# Antibody variants against ribosomal protein bS20

A lysine projects from a helix of the target, the small ribosomal subunit protein bS20 from Bacteroidota, into a cluster of aromatic and polar side chains on an antibody Fv. All structures and binding changes here are computational predictions, not observations.

Target: MHNKYYAKTTRNAIKALRNTTDKSAAEALLPKVSSMLDKLAKVKIIHANKAANLKSGIAAYVSKLA

Starting Fv: VH: QVQLVQSGAEVKKPGASVKVSCKASGYTFTRHYINWVRQATGQGLEWMGWMDPEEDDTGYAQKFQGRVTMTRNTSISTAYMELSSLRSEDTAVYYCAREMQTVSPHSDNALDVWGQGTTVTVSS VL: QSVLTQPPSVSAAPGQKVTISCSGSSSNIGDNGVYWYQQLPGTAPKLLIYSNNKRPSGIPDRFSGSKSGTSATLGITGLQTGDEADYYCGTDEPSDGFEQVFGGGTKLTVL

Computed backbone of the complex, before any changes:
């Protein structure tokens, strides 16, 4: 298992979402990034609490877009 | 006007170290990984590693593990690559490059902005 | 030796079309997006194609990309003398030693 590679890939997806300023586009990306975070927790690359915190943070970001 | 500007050419003796800087402008520095790629004269591209400026995390190609260190200073939007125990075969142009962003289960780590390159010559 | 295999050179006349092949494996090209770089003499590489077939802003549509199985192809139509360059394919290789891999490069000559 290439844990460092998959963790890097997920962090890159979070950065892509944070660079998305159109609310509709960000809403379309949110479930994809959330799924990537859930997978990292499922395979124990990150703790479930960290995945939940990151998911909450990106959801909050998207909800605040105009 | 996204731009990566690298430090100037270096001439080093075998066994020394070199540290190349890469200053970013025109985008939020912490939102893109920086990669380092080198190219010896008349040769192809050789990937050295990536650096996440937000988390201060790195991944190095196996060939350079133990000799390369990639760092950054976020307050001045600058990435650094240091290569130690230099040998003549390390003579190359060293590029920093910014990763493009994708949302995918499989990464697409295309490098959409490149620095101008820094020539490092290792000779006795 | 390069992980991805490209022909060392290709040539065609101005106005013609050329293709450049890039061959890899299931773990790299098969599973991951392919990107292409142009390196004009004495300059840094420039991204031409990402995600197999997408062009960054500013890249004309006479540059195209495709992927089939474990192989990728860069197409260039309407060749100009300014297209003389080295062209590199690249992709991800999820492993401890190689997370990005390149082809050996193809020199394009416009005759």
């Amino acid at each position: 298992m290439h844990n460092k590679y998959y963790a890097k890939t997920t962090r890159n997806a979070i950065k892509a979402l944070r660079n998305t300023t159109d609310k509709s586009a960000a809403e379309a990306l949110l479930p994809k990034v959330s799924s990537m975070l859930d997978k990292l927790a499922k395979v124990k690359i990150i703790h479930a609490n960290k995945a939940a915190n990151l998911k909450s943070g990106i959801a909050a970001y998207v909800s605040k877009l105009a | 006007q996204v731009q990566l500007v690298q430090s100037g050419a270096e001439v080093k003796k075998p066994g020394a170290s070199v540290k190349v800087s890469c200053k970013a402008s025109g985008y939020t520095f912490t939102r893109h990984y920086i990669n380092w790629v080198r190219q010896a004269t008349g040769q192809g591209l050789e990937w050295m590693g990536w650096m996440d400026p937000e988390e201060d995390d790195t991944g190095y190609a196996q060939k350079f593990q133990g000799r390369v260190t990639m760092t950054r200073n976020t307050s001045i939007s600058t990435a650094y690559m240091e290569l130690s125990s230099l040998r003549s075969e390390d003579t190359a142009v060293y590029y920093c490059a910014r990763e493009m962003q994708t949302v995918s289960p499989h990464s697409d780590n295309a490098l959409d902005v490149w620095g101008q390159g820094t020539t490092v010559t290792v000779s006795s | 030796q390069s992980v991805l295999t490209q022909p060392p050179s290709v040539s065609a006349a101005p106005g013609q079309k050329v293709t450049i092949s890039c061959s890899g494996s299931s773990s790299n090209i098969g599973d991951n997006g392919v990107y292409w770089y142009q390196q004009l003499p004495g300059t840094a590489p420039k991204l031409l194609i990402y995600s197999n077939n997408k062009r960054p802003s500013g890249i004309p549509d006479r540059f195209s990309g495709s992927k089939s199985g474990t192989s990728a192809t860069l197409g260039i139509t309407g060749l100009q003398t300014g297209d003389e360059a080295d062209y590199y394919c690249g992709t991800d290789e999820p492993s401890d030693g190689f997370e990005q891999v390149f082809g050996g490069g193809t020199k394009l000559t416009v005759l």

That lysine is Lys8. Antibody residues are marked VH or VL, and unmarked residues belong to the target. Numbering is sequential along each chain. Each variant is made from and compared with the reference, the best design so far.

## 1. CDR-H1, H3 and L3

The mutations are VH Tyr33 to Ile, VH Ser107 to Ile, VH Asn109 to Asp and VL Pro94 to Leu. The original residues contact, respectively, Lys8, Arg11 and Lys15; Tyr5 and Thr9; Lys8; and His2 and Tyr5.

The variant is predicted to associate far less readily, and the start remains the reference. No reliable pose emerges, so contacts cannot explain the drop.

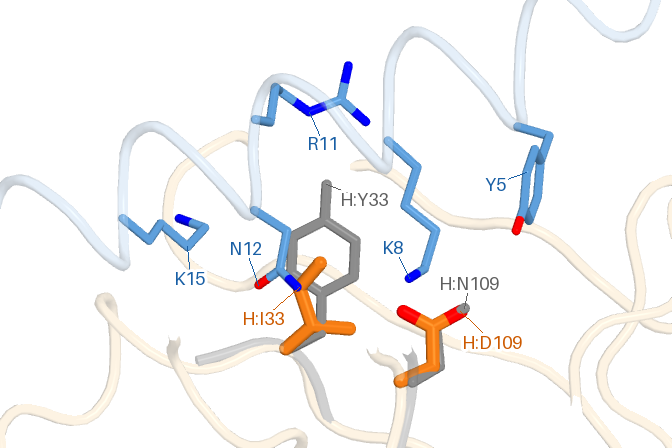
VH Tyr33 to Ile and VH Asn109 to Asp, overlaid on the starting pose near Lys8 and Arg11, with old side chains gray, new ones orange and target residues blue. Throughout, dashed lines are the polar contacts of just the one model drawn; only those that persist from model to model count as bonds in the text.

## 2. CDR-L3

VL Phe98 to Gly removes a ring that has no consistent target contact.

The variant is computed to be affinity-enhancing and becomes the reference. The glycine only grazes Tyr5, and VH Glu54 loses its salt bridge to Arg18. These contacts do not explain the gain; removing bulk may let the loop settle.

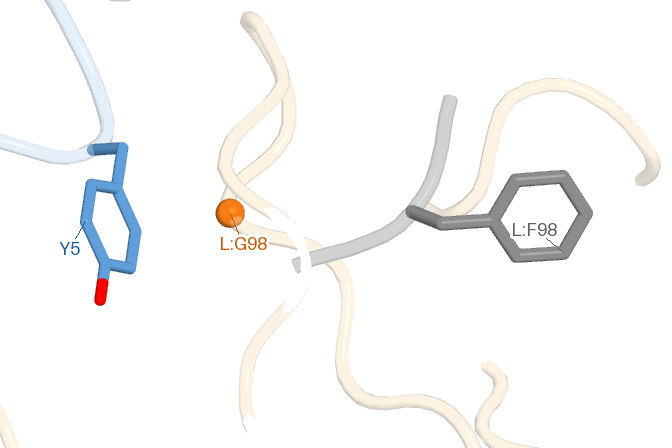
VL Phe98 to Gly near Tyr5, with the old binder overlaid on the new pose.

## 3. The VH loops and CDR-L3

The mutations are VH Tyr33 to Phe, VH Asp57 to Glu, VH Met100 to Thr and VL Asp92 to Thr. The tyrosine hydrogen-bonds to Arg11 and the Lys8 backbone, VH Asp57 pairs with Lys4 and Arg11, the methionine brushes Asn12, and VL Asp92 hydrogen-bonds to Tyr5.

The prediction is essentially no change in binding, so the reference stays. Those hydrogen bonds and the Lys4 salt bridge disappear. New backbone bonds, from VH Ser107 to Tyr5 and VL Ser95 to His2, may compensate.

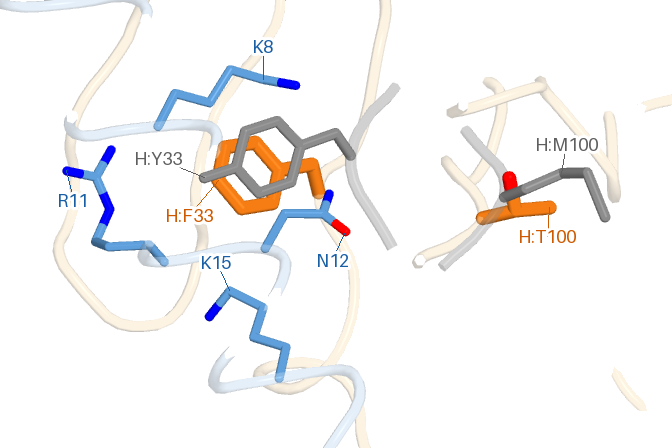
VH Tyr33 to Phe and VH Met100 to Thr beside Lys8 and Asn12.

## 4. CDR-H3

VH Ser107 to Gly accompanies VH Asn109 to Ser. The old serine lightly touches Tyr5 and Thr9, and the asparagine hydrogen-bonds to Lys8.

This variant is expected to associate more readily, and both mutations carry forward. VH Ser109 keeps the Lys8 bond, VH Tyr33 and the VH Met100 backbone engage Asn12, and VH Gln101 rests against Asn19. Smaller side chains may seat the loop closer to the helix.

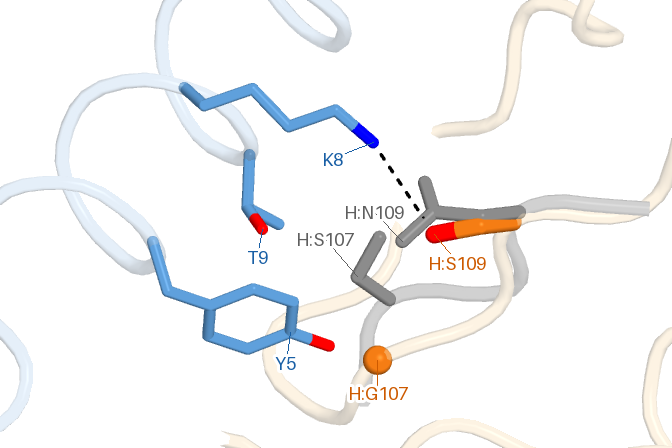
VH Asn109 to Ser and VH Ser107 to Gly beside Tyr5, Lys8 and Thr9.

## 5. CDR-H1 and H3

VH Arg31 to Leu accompanies VH Val103 to Leu. The arginine hydrogen-bonds to Asn19, while the valine nestles among Ala13, Leu29, Lys32 and Val33.

The pair is modelled as affinity-lowering and is dropped. VH Leu31 touches Asn19 without the bond, and VH Leu103 trades Lys32 and Val33 for Ala16. Leucine may fit that patch less well, though neither mutation is isolated.

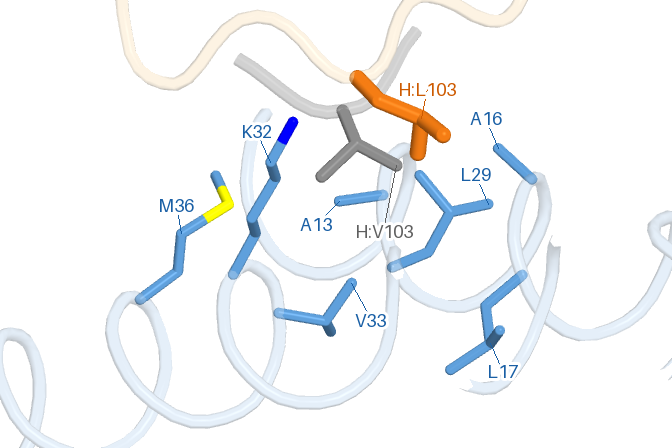
VH Val103 to Leu among Ala13, Ala16, Leu29, Lys32 and Val33.

## 6. CDR-H3 and L3

The mutations are VH Pro105 to Ala and VL Asp92 to Glu. The proline skims Met36, and the aspartate hydrogen-bonds to Tyr5.

The prediction is a far worse binder, and the reference stands. VL Glu92 keeps the Tyr5 bond and adds a salt bridge to Lys8, while VH Arg31 loses its Asn19 bond. Lost proline rigidity or crowding by the longer acid could outweigh the new charge pair.

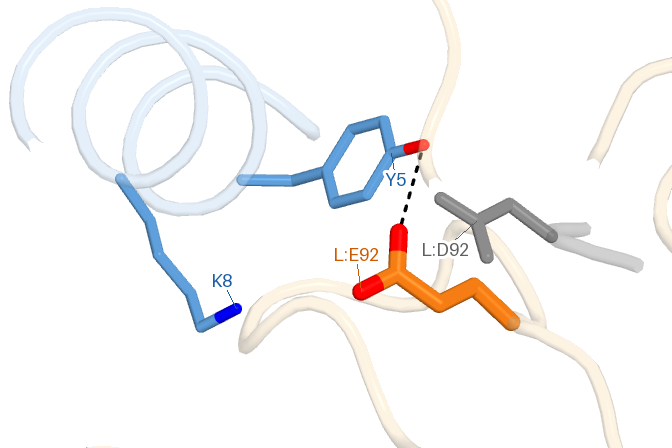
VL Asp92 to Glu beside Tyr5 and Lys8.

## 7. CDR-L3

VL Asp92 to Gly accompanies VL Ser95 to His. The aspartate lies against Tyr5 and bonds to it; the serine grazes His2 and Tyr5.

The variant is predicted to associate much less readily and is set aside. Glycine scarcely reaches Tyr5, and histidine only brushes His2. A new hydrogen bond from VL Asn32 to Tyr5 apparently cannot make up the difference.

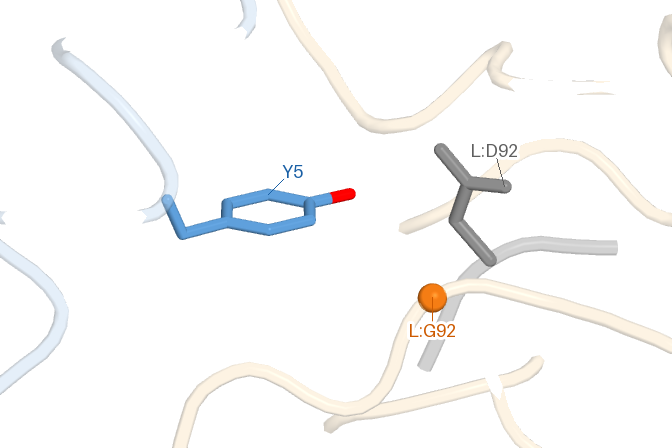
VL Asp92 to Gly beside Tyr5.

## 8. CDR-H3, L1 and L3

The mutations are VH Gly107 to Ser, VL Asp31 to Gly, VL Pro94 to Asp and VL Asp96 to Gly. The proline sits against His2 and Tyr5. VH Gly107 and VL Asp96 make glancing contacts around Tyr5, and VL Asp31 makes no lasting contact.

The set is computed to be strongly affinity-lowering and is not kept. The antibody docks differently, with VL Asp94 contacting Tyr5 but not His2. Removing proline and adding glycines may loosen the VL loops.

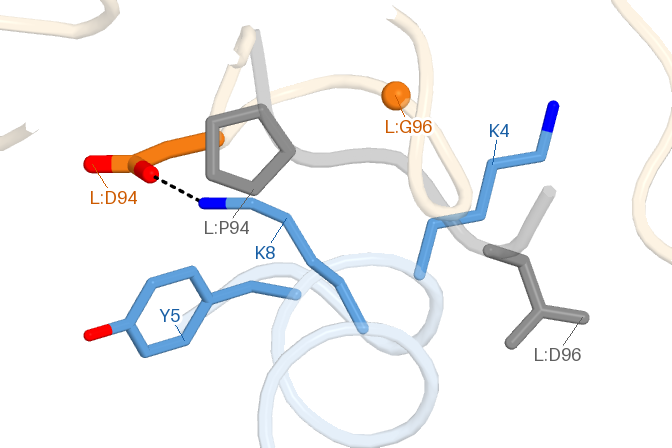
VL Pro94 to Asp and VL Asp96 to Gly near Lys4 and Tyr5, with the old binder overlaid on the new pose.

## 9. CDR-H3 and L3

The mutations are VH Glu99 to Gln, VH Gly107 to Ala, VH Ser109 to Glu and VL Ser95 to Arg. VH Glu99 forms a salt bridge with Lys8, VH Ser109 hydrogen-bonds to it, and the others skim Tyr5.

A far worse binder is predicted, leaving the reference unchanged. The Lys8 salt bridge moves to VH Glu109, VL Arg95 meets His2, and VH Tyr33 loses its packing against Asn12. The acid's placement may matter more than its mere presence.

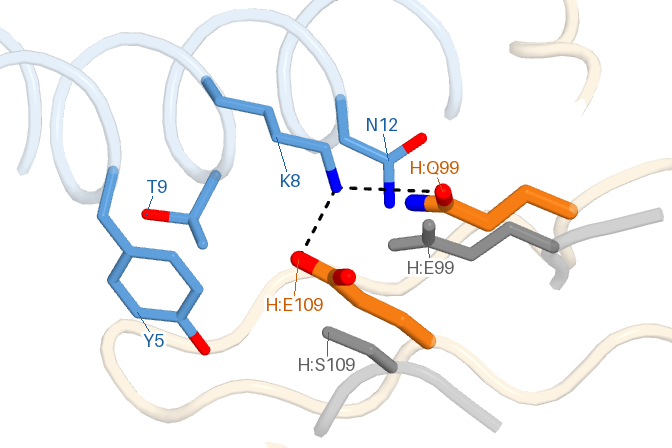
VH Ser109 to Glu and VH Glu99 to Gln around Lys8 and Asn12.

## 10. CDR-H1

VH Arg31 to Leu accompanies VH Tyr33 to Phe. The arginine hydrogen-bonds to Asn19, and the tyrosine to Arg11 and the Lys8 backbone.

The variant is expected to associate more readily and becomes the reference. Those bonds vanish, but leucine still touches Asn19 and the ring still covers Lys8 and Lys15. VH Gln101 gains a hydrogen bond to the Lys15 backbone, but that also appears in variants 5 and 6, so the cause is unclear.

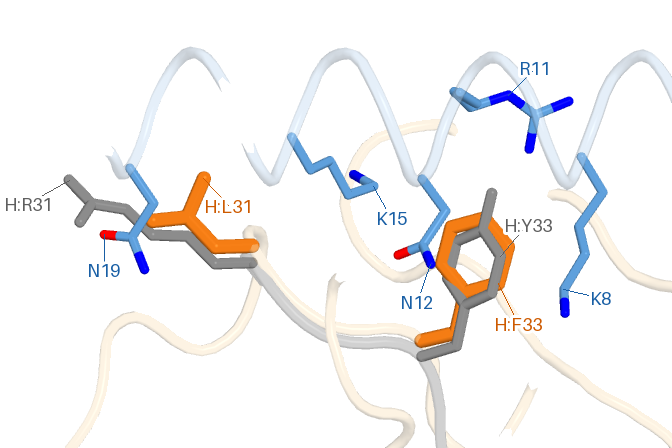
VH Tyr33 to Phe and VH Arg31 to Leu along Lys8, Lys15 and Asn19.

## 11. The VH loops

The mutations are VH Phe33 to Tyr, VH Glu54 to Asp, VH Thr58 to Trp and VH Gln101 to Leu. The ring lies on Lys8 and Lys15, the glutamate pairs with Lys15 and Arg18, the threonine backbone bonds to Lys4, and the glutamine bonds to Asn19 and the Lys15 backbone.

The set is modelled as affinity-enhancing and carries forward. VH Tyr33 hydrogen-bonds to the backbones of Lys8 and Asn12, and VH Leu101 spans Lys15, Ala16 and Asn19. VH Asp54 retains only Lys15, VH Trp58 keeps the backbone bond, and VH Asp52 loses its Lys15 salt bridge. Nonpolar packing along the helix may help, but no single mutation can be credited.

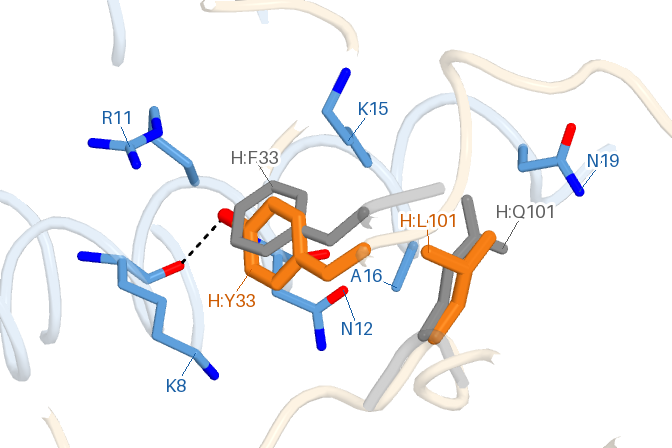
VH Gln101 to Leu and VH Phe33 to Tyr along Lys8, Asn12, Ala16 and Asn19.

## 12. CDR-H1

VH Tyr33 to Phe, now alone, removes the hydroxyl that bonds to the Lys8 and Asn12 backbones.

Predicted binding is about the same, and tyrosine stays. The ring still presses on both residues, and VH Thr102 gains hydrogen bonds to Asn12. The hydroxyl seems dispensable.

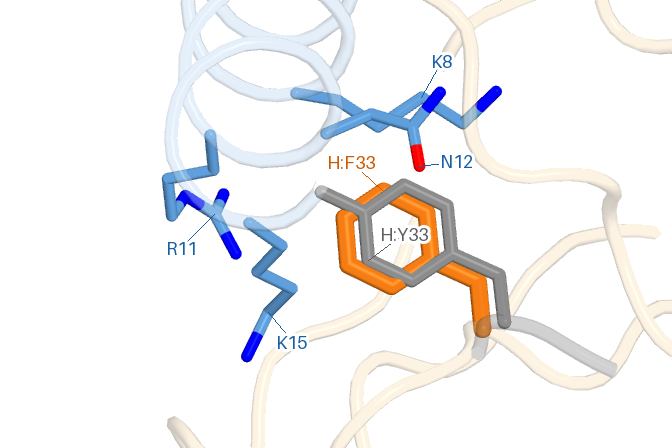
VH Tyr33 to Phe beside Lys8 and Asn12.

## 13. CDR-H1

VH Leu31 to Arg replaces a side chain that now only grazes Lys15 and Asn19.

The variant is predicted to associate about as readily as the reference, which keeps leucine. Arginine restores the Asn19 hydrogen bond, perhaps gaining no more than it costs to shed water.

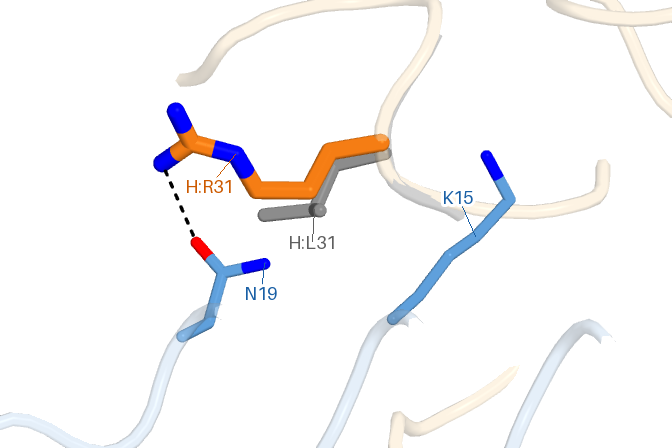
VH Leu31 to Arg beside Lys15 and Asn19.

## 14. CDR-H1 and H3

VH Tyr33 to Ala accompanies VH Val103 to Thr. The tyrosine covers Lys8 and Asn12; the valine meets Ala13, Leu29, Lys32 and Val33.

The pair is computed to be sharply affinity-lowering and is dropped. Alanine makes no stable contact, and threonine loses Lys32 and Val33. The missing ring, a hydroxyl in a largely nonpolar patch, or both could be responsible.

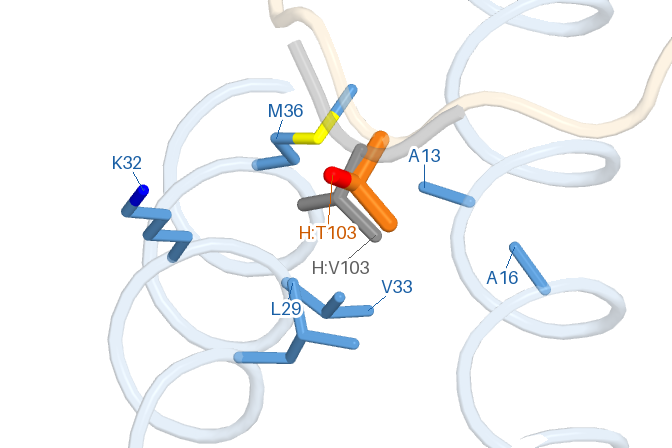
VH Val103 to Thr among Ala13, Leu29, Lys32 and Val33.

## 15. CDR-H3

VH Val103 to Met accompanies VH Ser109 to Asp. The valine occupies the patch around Leu29, and the serine hydrogen-bonds to Lys8.

The prediction is a far worse binder, so the reference holds. Methionine trades Lys32 and Val33 for Ala16. Aspartate forms a salt bridge with Lys8, but VH Tyr33 and VH Met100 lose their hydrogen bonds to Asn12. Extra length or extra charge may unseat the loop.

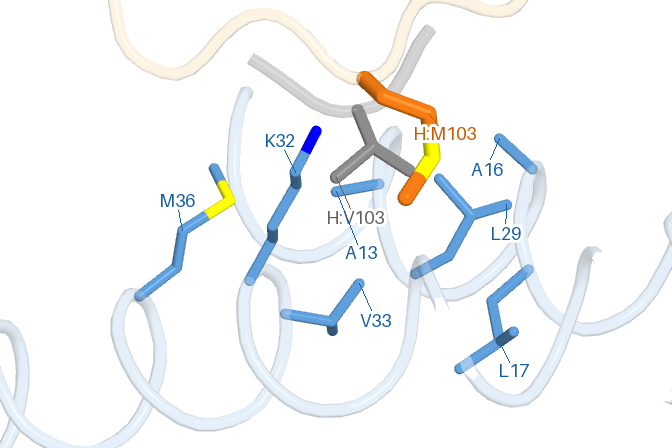
VH Val103 to Met among Ala13, Ala16, Leu29, Lys32 and Val33.

## What the predictions favor

The best design is variant 11, predicted to bind far better than the start.

Final Fv: VH: QVQLVQSGAEVKKPGASVKVSCKASGYTFTLHYINWVRQATGQGLEWMGWMDPDEDDWGYAQKFQGRVTMTRNTSISTAYMELSSLRSEDTAVYYCAREMLTVSPHGDSALDVWGQGTTVTVSS VL: QSVLTQPPSVSAAPGQKVTISCSGSSSNIGDNGVYWYQQLPGTAPKLLIYSNNKRPSGIPDRFSGSKSGTSATLGITGLQTGDEADYYCGTDEPSDGGEQVFGGGTKLTVL

It carries VH Leu31, VH Asp54, VH Trp58, VH Leu101, VH Gly107, VH Ser109 and VL Gly98.

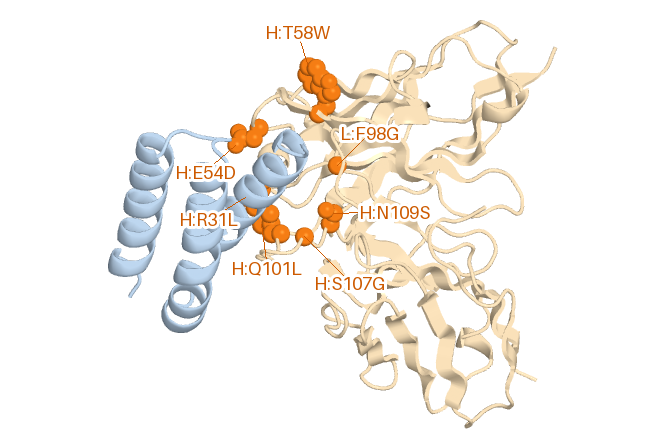
The final complex, with the target pale blue, the binder pale orange and side chains differing from the start as orange spheres.

Around Lys8, the predictions favor an aromatic ring at VH 33, either Tyr or Phe, together with VH Trp50, an acid at VH 99 and a small neutral hydrogen-bonding residue at VH 109. Acids at VH 52, 54 and 57 complement Lys4, Arg11 and Lys15. VH Leu101 lies along the helix, and compact, nonpolar VH Val103 suits the patch around Leu29. VL Asp92 and VL Pro94 hold Tyr5, with glycines favored nearby at VH 107 and VL 98.

The predictions disfavor losing the VH 33 ring, longer or polar residues at VH 103, and Glu or Gly at VL 92. They also disfavor replacing VL Pro94 or VH Pro105, and placing an acid at VH 109, even when it pairs with Lys8. These cautions all rest on combined mutations, so each is an inference.